The target was an ArsR/SmtB family transcription factor from Nocardiopsis.

Target sequence: MDRTHLDERSDEAVSGRPSSPGAEPAYSPERADDIASLLKAAADPTRLRLLHAIATAPGGQAYVQDLVATLEVSQPTASHHLRKLLDAGLLERRREGKRSWYSLSTDRGSALRDLLGLSDTST

Starting minibinder sequence: NDLEEIKEQLKEVKKRVKKLEKKFKKAKKADDFEKVEDAAEDLLFEADILYDFVYDKITNSKLIKEFDKFLAEKEEELKFVKTVAKARAQ

Co-folded model of the target and the binder:
């Protein structure tokens, strides 16, 4: 008989971790670079407006033509910034039938939404 | 109407591709090629958005095929420019 909850420790043998560690690992240079690149990608007034419009859209996703109309920017301008946000991993694009939808990515986009306070469901 | 808006956007894409190809021919420095590559990426992305617009708004299958073919031709031209510009920007 095995009690699997008692044996879930096999990944704990990741070894090398001292049994009495001195301190938690410092914020890694790689993590700092990643977050900085994320913030640099979002640091643009038009991009912030796009992120907000997408985050507050019904269902958390938006069609590009609605974004163009809402922000009153040209389609080339909207396209440019959407591409930069996609390249940075802040957005996801999904093609469903004859439409493409943009939403905040579940990892980097959600983190940025929370950081910037882009939720507006308060009344 | 939507058809006229799509036609106008397709004409604008054609003009911008032509201008980009001129810039590509004149490019000499790595910075020039980086700008050409970035502009090609913008146009490729815009072409994808126009595919969405065509398929969302146009119901005539003959027109969809014509616009799809036009966009595919421009994407092929842009992919070539992007690839070469990326290599020369190194």
């Amino acid at each position: 008989m095995d009690r699997t909850h008692l044996d879930e420790r096999s990944d704990e043998a990741v070894s090398g971790r001292p049994s009495s560690p001195g301190a938690e690992p410092a914020y890694s240079p790689e993590r700092a670079d990643d977050i900085a690149s994320l913030l640099k990608a979002a640091a643009d007034p038009t991009r912030l407006r796009l992120l907000h419009a997408i985050a507050t859209a019904p269902g958390g996703q938006a069609y590009v033509q609605d974004l163009v109309a809402t922000l009153e920017v040209s389609q080339p301008t909207a396209s440019h910034h959407l591409r930069k946000l996609l390249d940075a991993g802040l957005l996801e694009r999904r093609r469903e039938g004859k439409r493409s939808w943009y939403s905040l990515s579940t990892d980097r986009g959600s983190a940025l939404r929370d950081l910037l306070g882009l939720s507006d469901t308060s009344t | 109407n939507d058809l006229e808006e799509i036609k106008e956007q397709l004409k604008e894409v054609k003009k911008r591709v032509k201008k980009l190809e001129k810039k590509f021919k004149k490019a000499k420095k790595a910075d020039d090629f980086e700008k050409v590559e970035d502009a090609a990426e913008d146009l490729l992305f815009e072409a994808d958005i126009l595919y969405d617009f065509v398929y969302d708004k146009i119901t005539n299958s003959k027109l969809i095929k014509e616009f799809d073919k036009f966009l595919a031709e421009k994407e092929e031209e842009l992919k070539f420019v992007k690839t070469v510009a990326k290599a020369r920007a190194q």

Every structure described here was a computed model of binder and target, and every binding outcome was predicted from such models rather than measured.

## Design 1: Arg16Met

The Arg16Met variant was predicted to bind about as well as the starting design, which served as the first baseline. That design had no reliable placement on the target, and Met16, in the binder's first helix, found no consistent partner. The mutation was not kept.

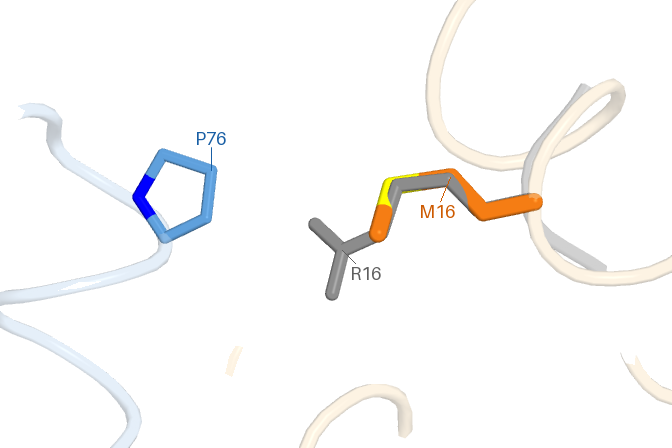
Arg16Met is shown with target Pro76, with the old side chain in gray, the new one in orange and the target in blue. The close-ups each come from a single predicted structure, whose polar contacts are dashed; only those that persist from model to model count as bonds in the text.

## Design 2: Asp48Asn

For Asp48Asn, the takeaway was that predicted binding held roughly steady. The neutral amide, in the binder's second helix, formed a hydrogen bond to target Arg95, but this link was apparently too little to improve on the poorly anchored start. The baseline stayed the same.

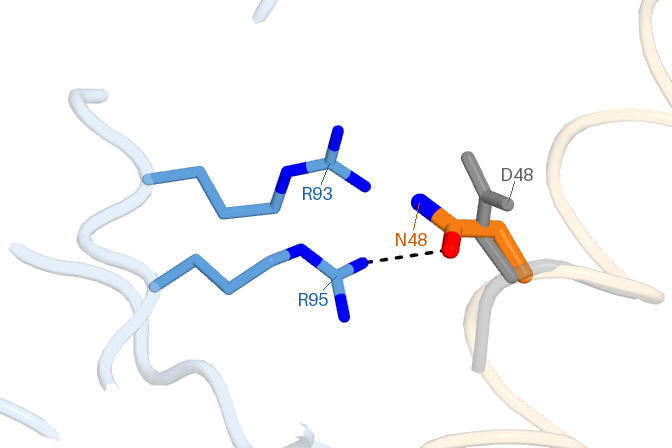
Asp48Asn is shown with target Arg93 and Arg95.

## Design 3: Phe45Ile and Asp52Ser

Predicted binding after Phe45Ile and Asp52Ser was greatly improved. The second helix, which carried both mutations, now had a defined place on the target. Binder Ile45 lay against Ser79, Leu82 and Arg83 of a target helix, and binder Ser52 rested on target Gln65.

A compact, branched side chain may have fitted that helical surface better than an aromatic ring, and a small neutral serine may have been easier to bury than a carboxylate. Neither mutation was tested alone, so the credit could not be divided. The pair became the new baseline.

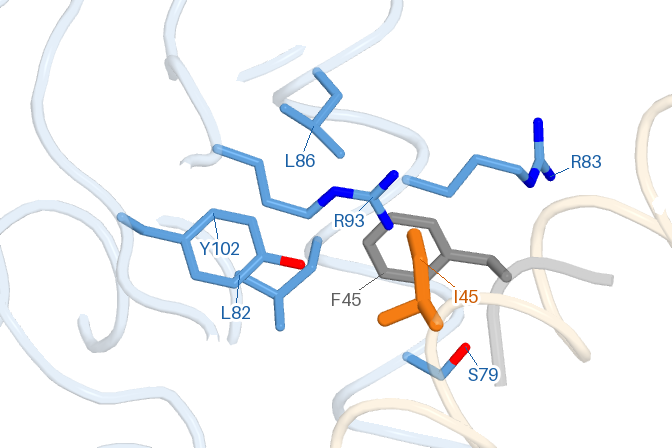
Phe45Ile is shown with target Ser79, Leu82, Arg83, Leu86, Arg93 and Tyr102.

## Design 4: Leu43Glu and Ile45Leu

Given Leu43Glu and Ile45Leu, the variant was expected to fall far short of the baseline in binding. Binder Leu43 had only grazed target Ser79, whereas Ile45 had been well seated against the target helix. With both second-helix residues changed, the binder could no longer be placed reliably. This design alone could not show which mutation was responsible, and both were dropped.

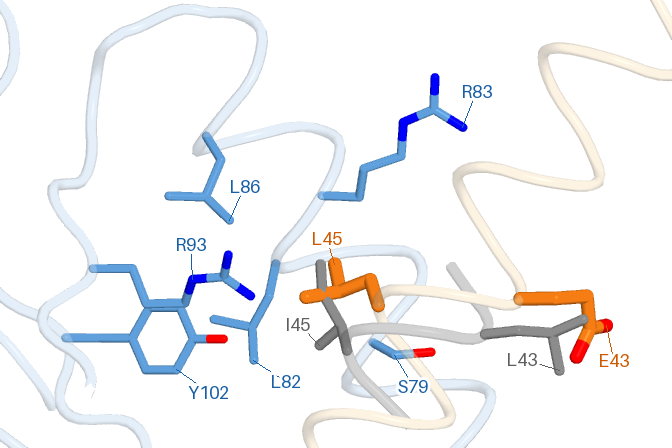
Leu43Glu and Ile45Leu are shown with target residues including Ser79, Leu82 and Arg83.

## Design 5: Ile45Leu

With Ile45Leu alone, the modelled interface bound far worse than the baseline. Leucine still reached target Ser79, Leu82 and Arg83, and added Arg93. However, binder Asp38 and Asp42 both lost their packing against target Arg83, and Asp42 lost its hydrogen bond to target His80.

Leucine branches one carbon farther from the backbone than isoleucine, and that difference in shape may have shifted the helix enough to disturb its polar contacts. Ile45 was retained.

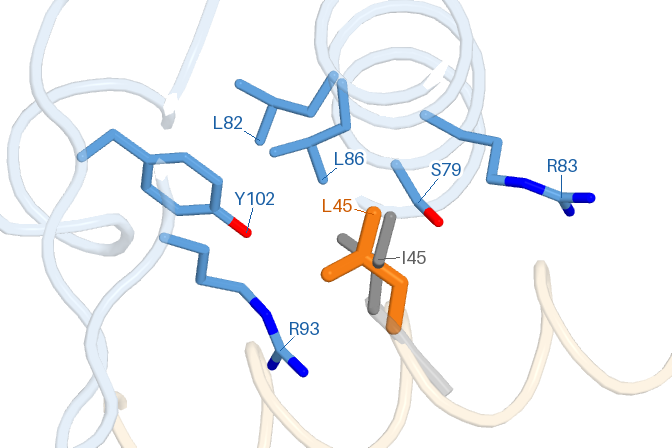
Ile45Leu is shown with target residues including Ser79, Leu82, Arg83 and Arg93.

## Design 6: Ile49Pro

With Ile49Pro, predicted engagement with the target faded sharply. Binder Ile49 had nestled among target Val64, Val68, Gln75 and Ser79, while the proline variant had no dependable binding mode. Proline lacks the backbone NH that helical hydrogen bonding requires, so it probably distorted the second helix as well as uncovering the two valines. The baseline was kept.

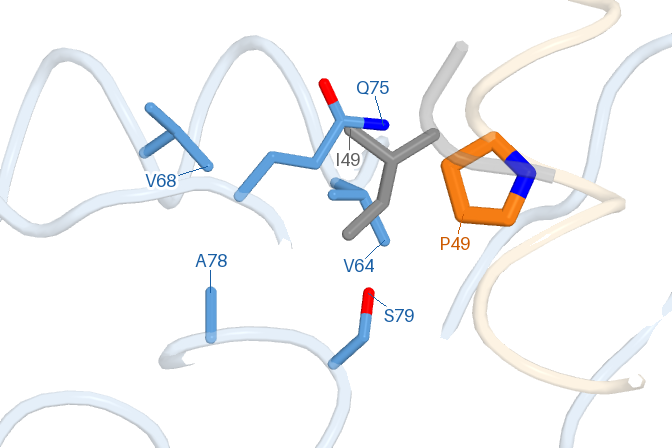
Ile49Pro is shown with target Val64, Val68, Gln75, Ala78 and Ser79.

## Design 7: Asp48Glu

The Asp48Glu variant was predicted to bind much more tightly than the baseline. Aspartate had formed salt bridges with Arg93 and Arg95 on the target's strands, and a hydrogen bond to target Ser100. Glutamate gave up the Arg95 bridge but kept the other two links, added a hydrogen bond to target Tyr102, and lay against both Ser100 and Tyr102. Elsewhere, binder Glu46 lost contact with target Gln75.

The extra methylene probably let the same charge settle more closely against the strands. Glu48 joined Ile45 and Ser52 in the baseline.

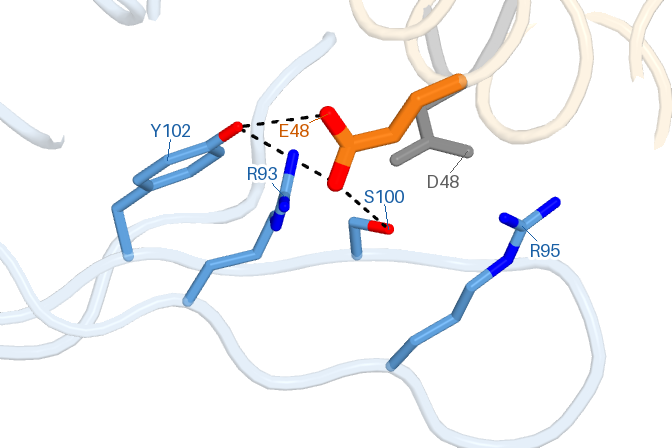
Asp48Glu is shown with target Arg93, Arg95, Ser100 and Tyr102.

## Design 8: Arg16Lys and Tyr51Phe

For Arg16Lys with Tyr51Phe, the result was a steep deterioration in predicted binding. Binder Arg16 had rested on target Pro76, which the shorter lysine scarcely reached. In the second helix, Tyr51 had spanned target Arg95 and Lys98, but phenylalanine kept only Lys98. Binder Gln9 also parted from target Gln75. Either loss of reach could have mattered, and neither mutation was kept.

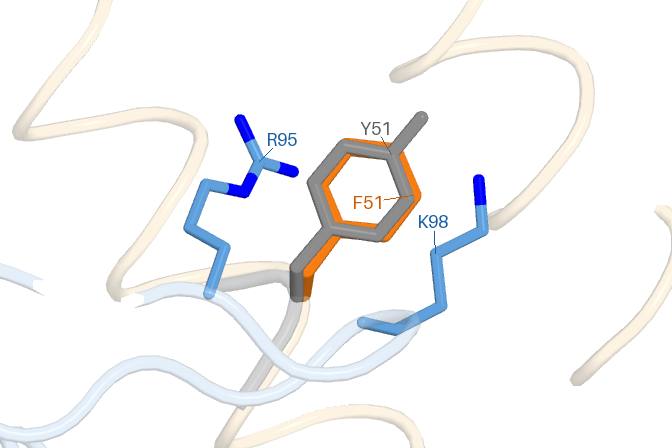
Tyr51Phe is shown with target Arg95 and Lys98.

## Design 9: Ile49Tyr and Phe53Asn

Computed binding after Ile49Tyr and Phe53Asn was greatly reduced. Tyrosine still covered target Val64, Val68 and Gln75, but exchanged Ser79 for Gln65. One helical turn along, binder Phe53 had lain across target Gln65, Val68 and Gln75, whereas asparagine merely brushed Gln65.

Binder Glu46 regained target Gln75, but binder Asp42, Glu48 and Leu50 each lost an interaction. Extra bulk at one position and less nonpolar surface at the other may have unseated the helix. The baseline stood.

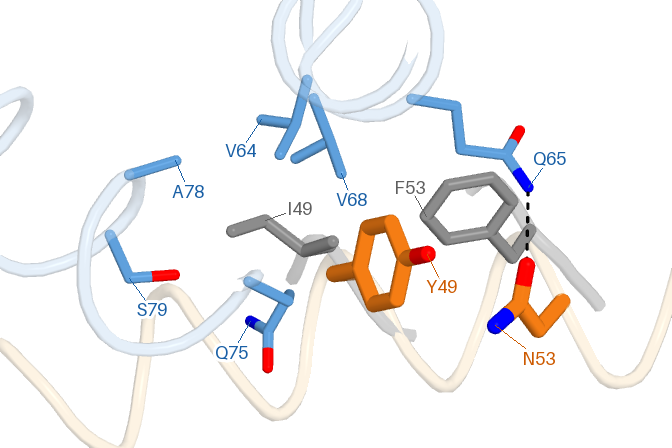
Ile49Tyr and Phe53Asn are shown with target residues including Val64, Gln65, Val68 and Gln75.

## Design 10: Ser52Asn and Glu75Lys

Given Ser52Asn and Glu75Lys, binding was expected to fall well below the baseline. Asparagine preserved serine's hydrogen bond to the backbone of target Ser100 and its contact with Gln65, and also touched target Val64 and Arg99. Binder Phe53, however, lost target Val68.

In the third helix, Glu75 had formed a salt bridge with target Arg95, and lysine put a positive charge beside that arginine instead. Repulsion was a plausible cause, though crowding at position 52 could not be excluded. Both mutations were discarded.

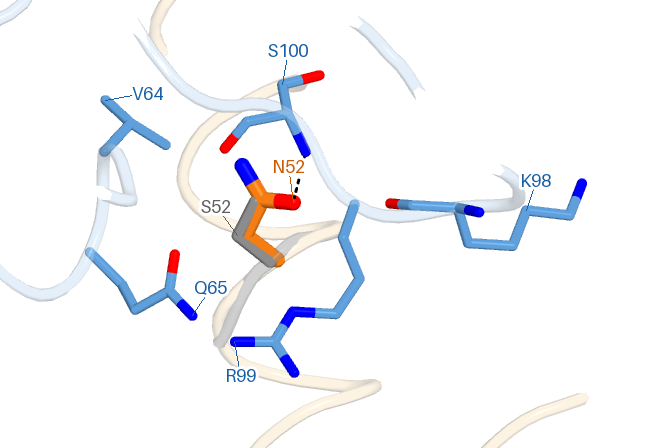
Ser52Asn is shown with target Val64, Gln65, Lys98, Arg99 and Ser100.

## Design 11: Ile49Leu and Leu50Gln

For the variant with Ile49Leu and Leu50Gln, the interface was predicted to bind far worse. Binder Ile49 had covered the target's two valines, and both it and Leu50 had leaned on target Gln75. After the changes, no well-defined complex emerged. Altered branching, added polarity or both may have spoiled this patch, and the baseline was unchanged.

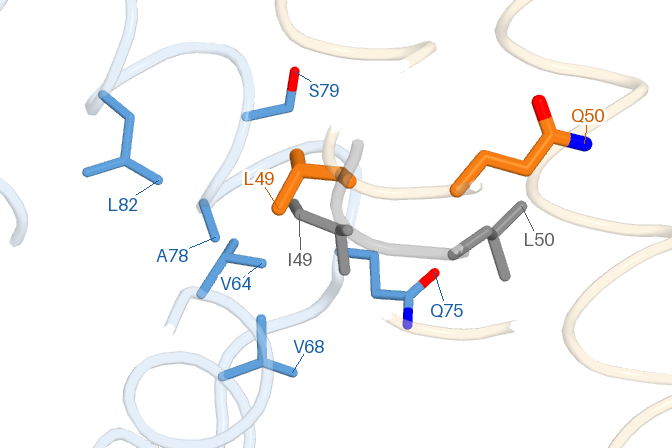
Ile49Leu and Leu50Gln are shown with target residues including Val64, Val68, Gln75 and Ser79.

## Design 12: Asp42Glu

With Asp42Glu, modelled engagement with the target weakened. Glutamate reproduced the contacts of this second-helix aspartate: a backbone hydrogen bond to target Ser79, a hydrogen bond to His80, a salt bridge with Arg83, and packing against the last two.

The differences lay farther away. Binder Arg16 left target Pro76, binder Ser52 lost its bond to the target Ser100 backbone, and binder Asp56 lost its salt bridge with target Arg99. Binder Lys82 also came near the like charge of target Arg93. Accommodating the longer side chain may have displaced the binder, and Asp42 was retained.

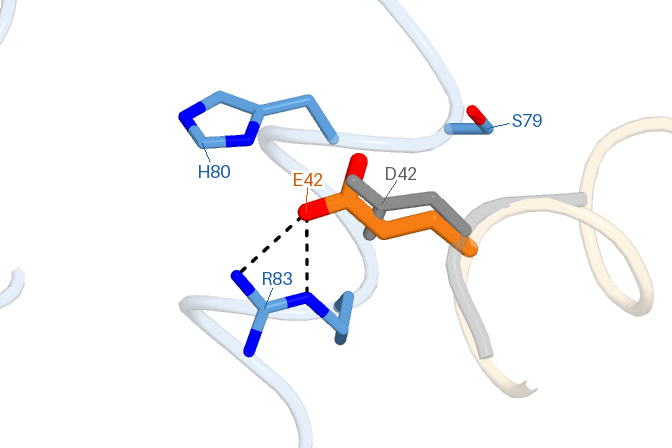
Asp42Glu is shown with target Ser79, His80 and Arg83.

## Design 13: Tyr51Leu

The Tyr51Leu variant was predicted to bind much less tightly than the baseline. Tyrosine had lain against target Arg95 and Lys98, while leucine made no lasting contact. Binder Ser52 gained a hydrogen bond to target Gln65, but binder Arg16, Asp42 and Ile45 lost their links to target Pro76, Ser79 and Leu82, respectively.

An aromatic ring offers long cationic side chains a broad, electron-rich face, which leucine presumably could not replace. Tyr51 stayed.

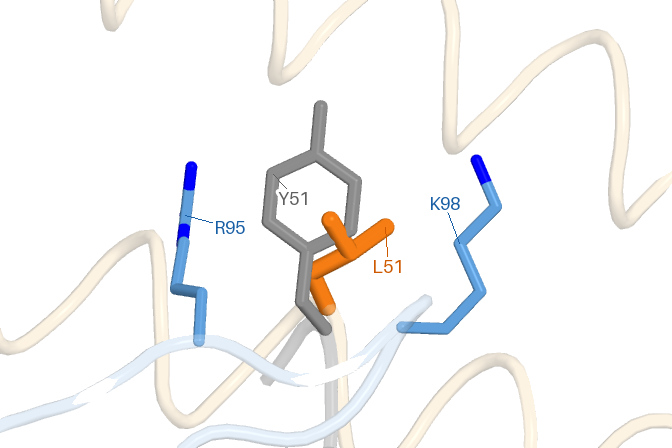
Tyr51Leu is shown with target Arg95 and Lys98.

## Design 14: Asp38Glu

For Asp38Glu, the takeaway was that predicted binding deteriorated. This second-helix residue still touched target Arg83, but its salt bridge gave way to a backbone hydrogen bond. Binder Glu46 picked up target Gln75, while the bonds from binder Ser52 to target Ser100 and from binder Asp56 to target Arg99 disappeared. As at position 42, a longer acid beside Arg83 seemed to unsettle the other end of the helix. The mutation was dropped.

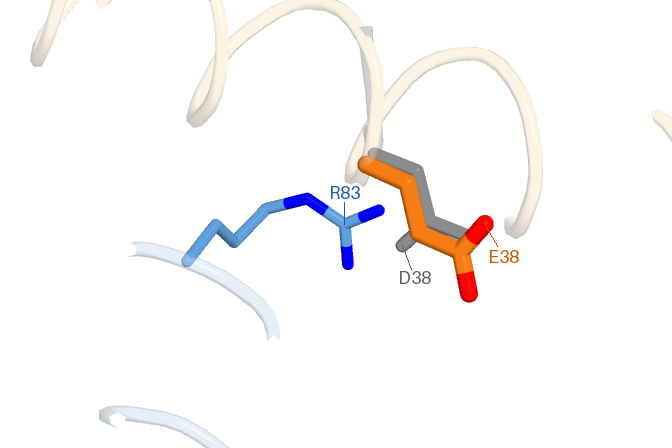
Asp38Glu is shown with target Arg83.

## Design 15: Tyr55Phe

Predicted binding after Tyr55Phe was greatly reduced. The ring, late in the second helix, remained against target Lys98. Elsewhere, binder Gln9 and Glu48 lost their packing against target Gln75 and Tyr102, respectively, and binder Ser52 lost its hydrogen bond to the target backbone. The missing hydroxyl had shown no bonding partner on the target, so the local contacts did not explain the large effect. Tyr55 was kept.

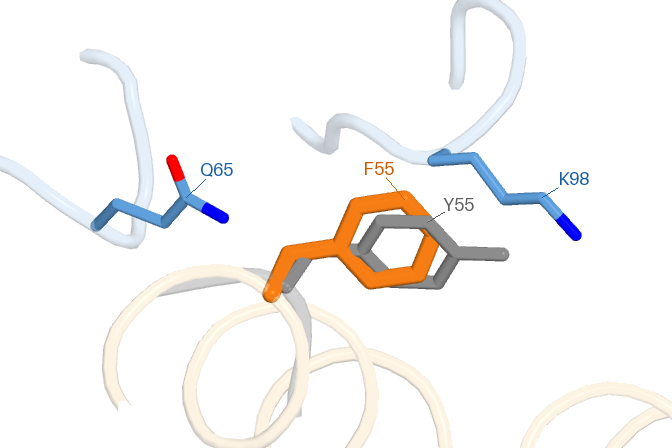
Tyr55Phe is shown with target Gln65 and Lys98, with the old binder laid onto the new pose.

## Design 16: Asp42Tyr and Phe53Leu

Given Asp42Tyr and Phe53Leu, the variant was expected to trail the baseline in binding by a wide margin. It had no trustworthy placement on the target. One mutation removed the carboxylate that had engaged target His80 and Arg83, and the other removed the ring that had covered target Gln65, Val68 and Gln75. Their effects could not be separated, and neither was carried forward.

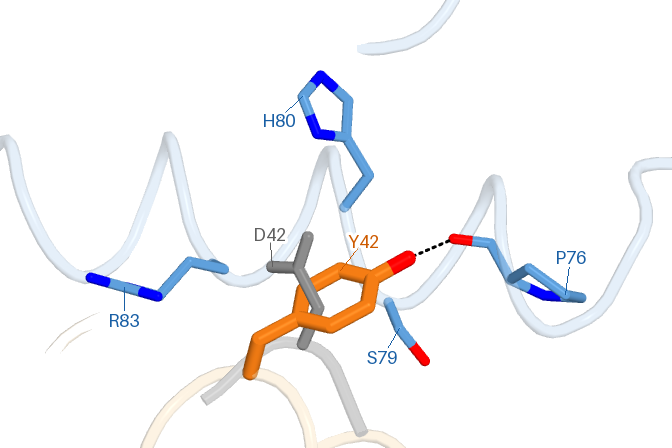
Asp42Tyr is shown with target Pro76, Ser79, His80 and Arg83.

## Design 17: Gln9Asn

For the Gln9Asn variant, the modelled interface bound better than the baseline. The shorter amide, in the first helix, stayed against target Gln75, and binder Glu46 regained contact with that same residue. Removing a methylene may have made room for closer packing there, although the Glu46 contact had also appeared in poorer designs and could not alone explain the gain. Asn9 entered the baseline.

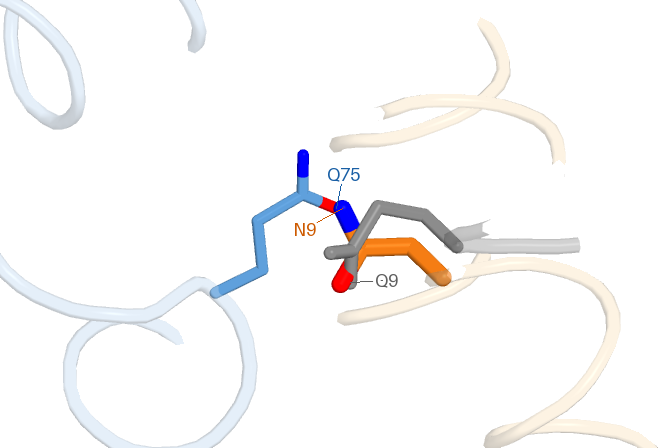
Gln9Asn is shown with target Gln75.

## Design 18: Ile49Phe and Tyr55Asp

With Ile49Phe and Tyr55Asp, predicted engagement fell away sharply, and the binder had no settled position. In the baseline, Ile49 had fitted among target Val64, Val68, Gln75 and Ser79, while Tyr55 had rested on target Lys98 and made a backbone hydrogen bond to target Arg99. A ring may have been too bulky at the first site, or needed at the second. Both mutations were set aside.

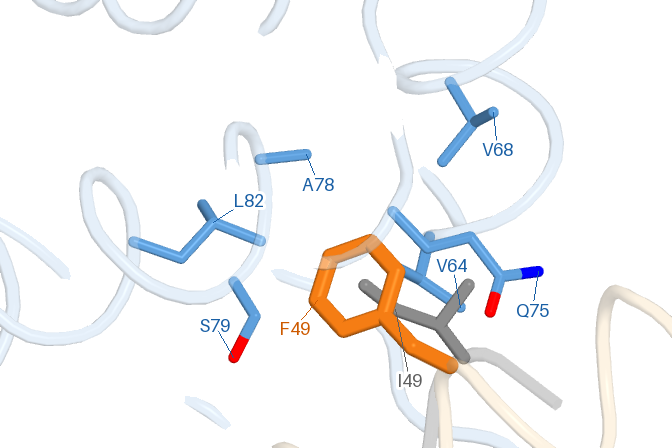
Ile49Phe is shown with target residues including Val64, Val68, Gln75 and Ser79.

## The final design and the target's preferences

The best design overall was design 17, which carried Gln9Asn, Phe45Ile, Asp48Glu and Asp52Ser. It had a confidently modelled interface and was predicted to bind far better than the start.

Final sequence: NDLEEIKENLKEVKKRVKKLEKKFKKAKKADDFEKVEDAAEDLLIEAEILYSFVYDKITNSKLIKEFDKFLAEKEEELKFVKTVAKARAQ

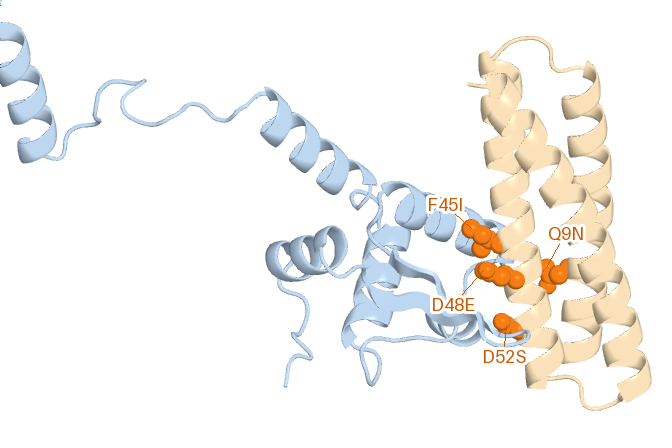
The final complex is shown with the target in pale blue, the binder in pale orange and the side chains that differ from the start as orange spheres.

The predictions favored an interface carried by the binder's second helix, with a closely fitted nonpolar center: Ile45 against target Leu82, Ile49 over target Val64 and Val68, and Leu50 and Phe53 beside target Gln75. A small serine at 52 bonded to the target backbone, and in the first helix asparagine was preferred to glutamine at 9.

Around that center, the models favored acids matched in length to the target's basic surface. Aspartate suited binder positions 38 and 42, beside target Arg83, while glutamate suited position 48, reaching target Arg93 and Tyr102. Binder Asp56, Asp68 and Glu75 paired with target Arg99, Lys98 and Arg95, respectively. Tyrosine was favored at binder positions 51 and 55, both against target Lys98.

The single mutations argued against leucine at 45 or 51, proline at 49, phenylalanine at 55 and longer acids at 38 or 42. The paired mutations cautioned, less conclusively, against leucine or aromatic rings at 49, loss of the ring at 53 and a positive charge at 75. Keeping a residue's chemical class was often not enough, since one branch point, methylene or hydroxyl could change predicted binding greatly.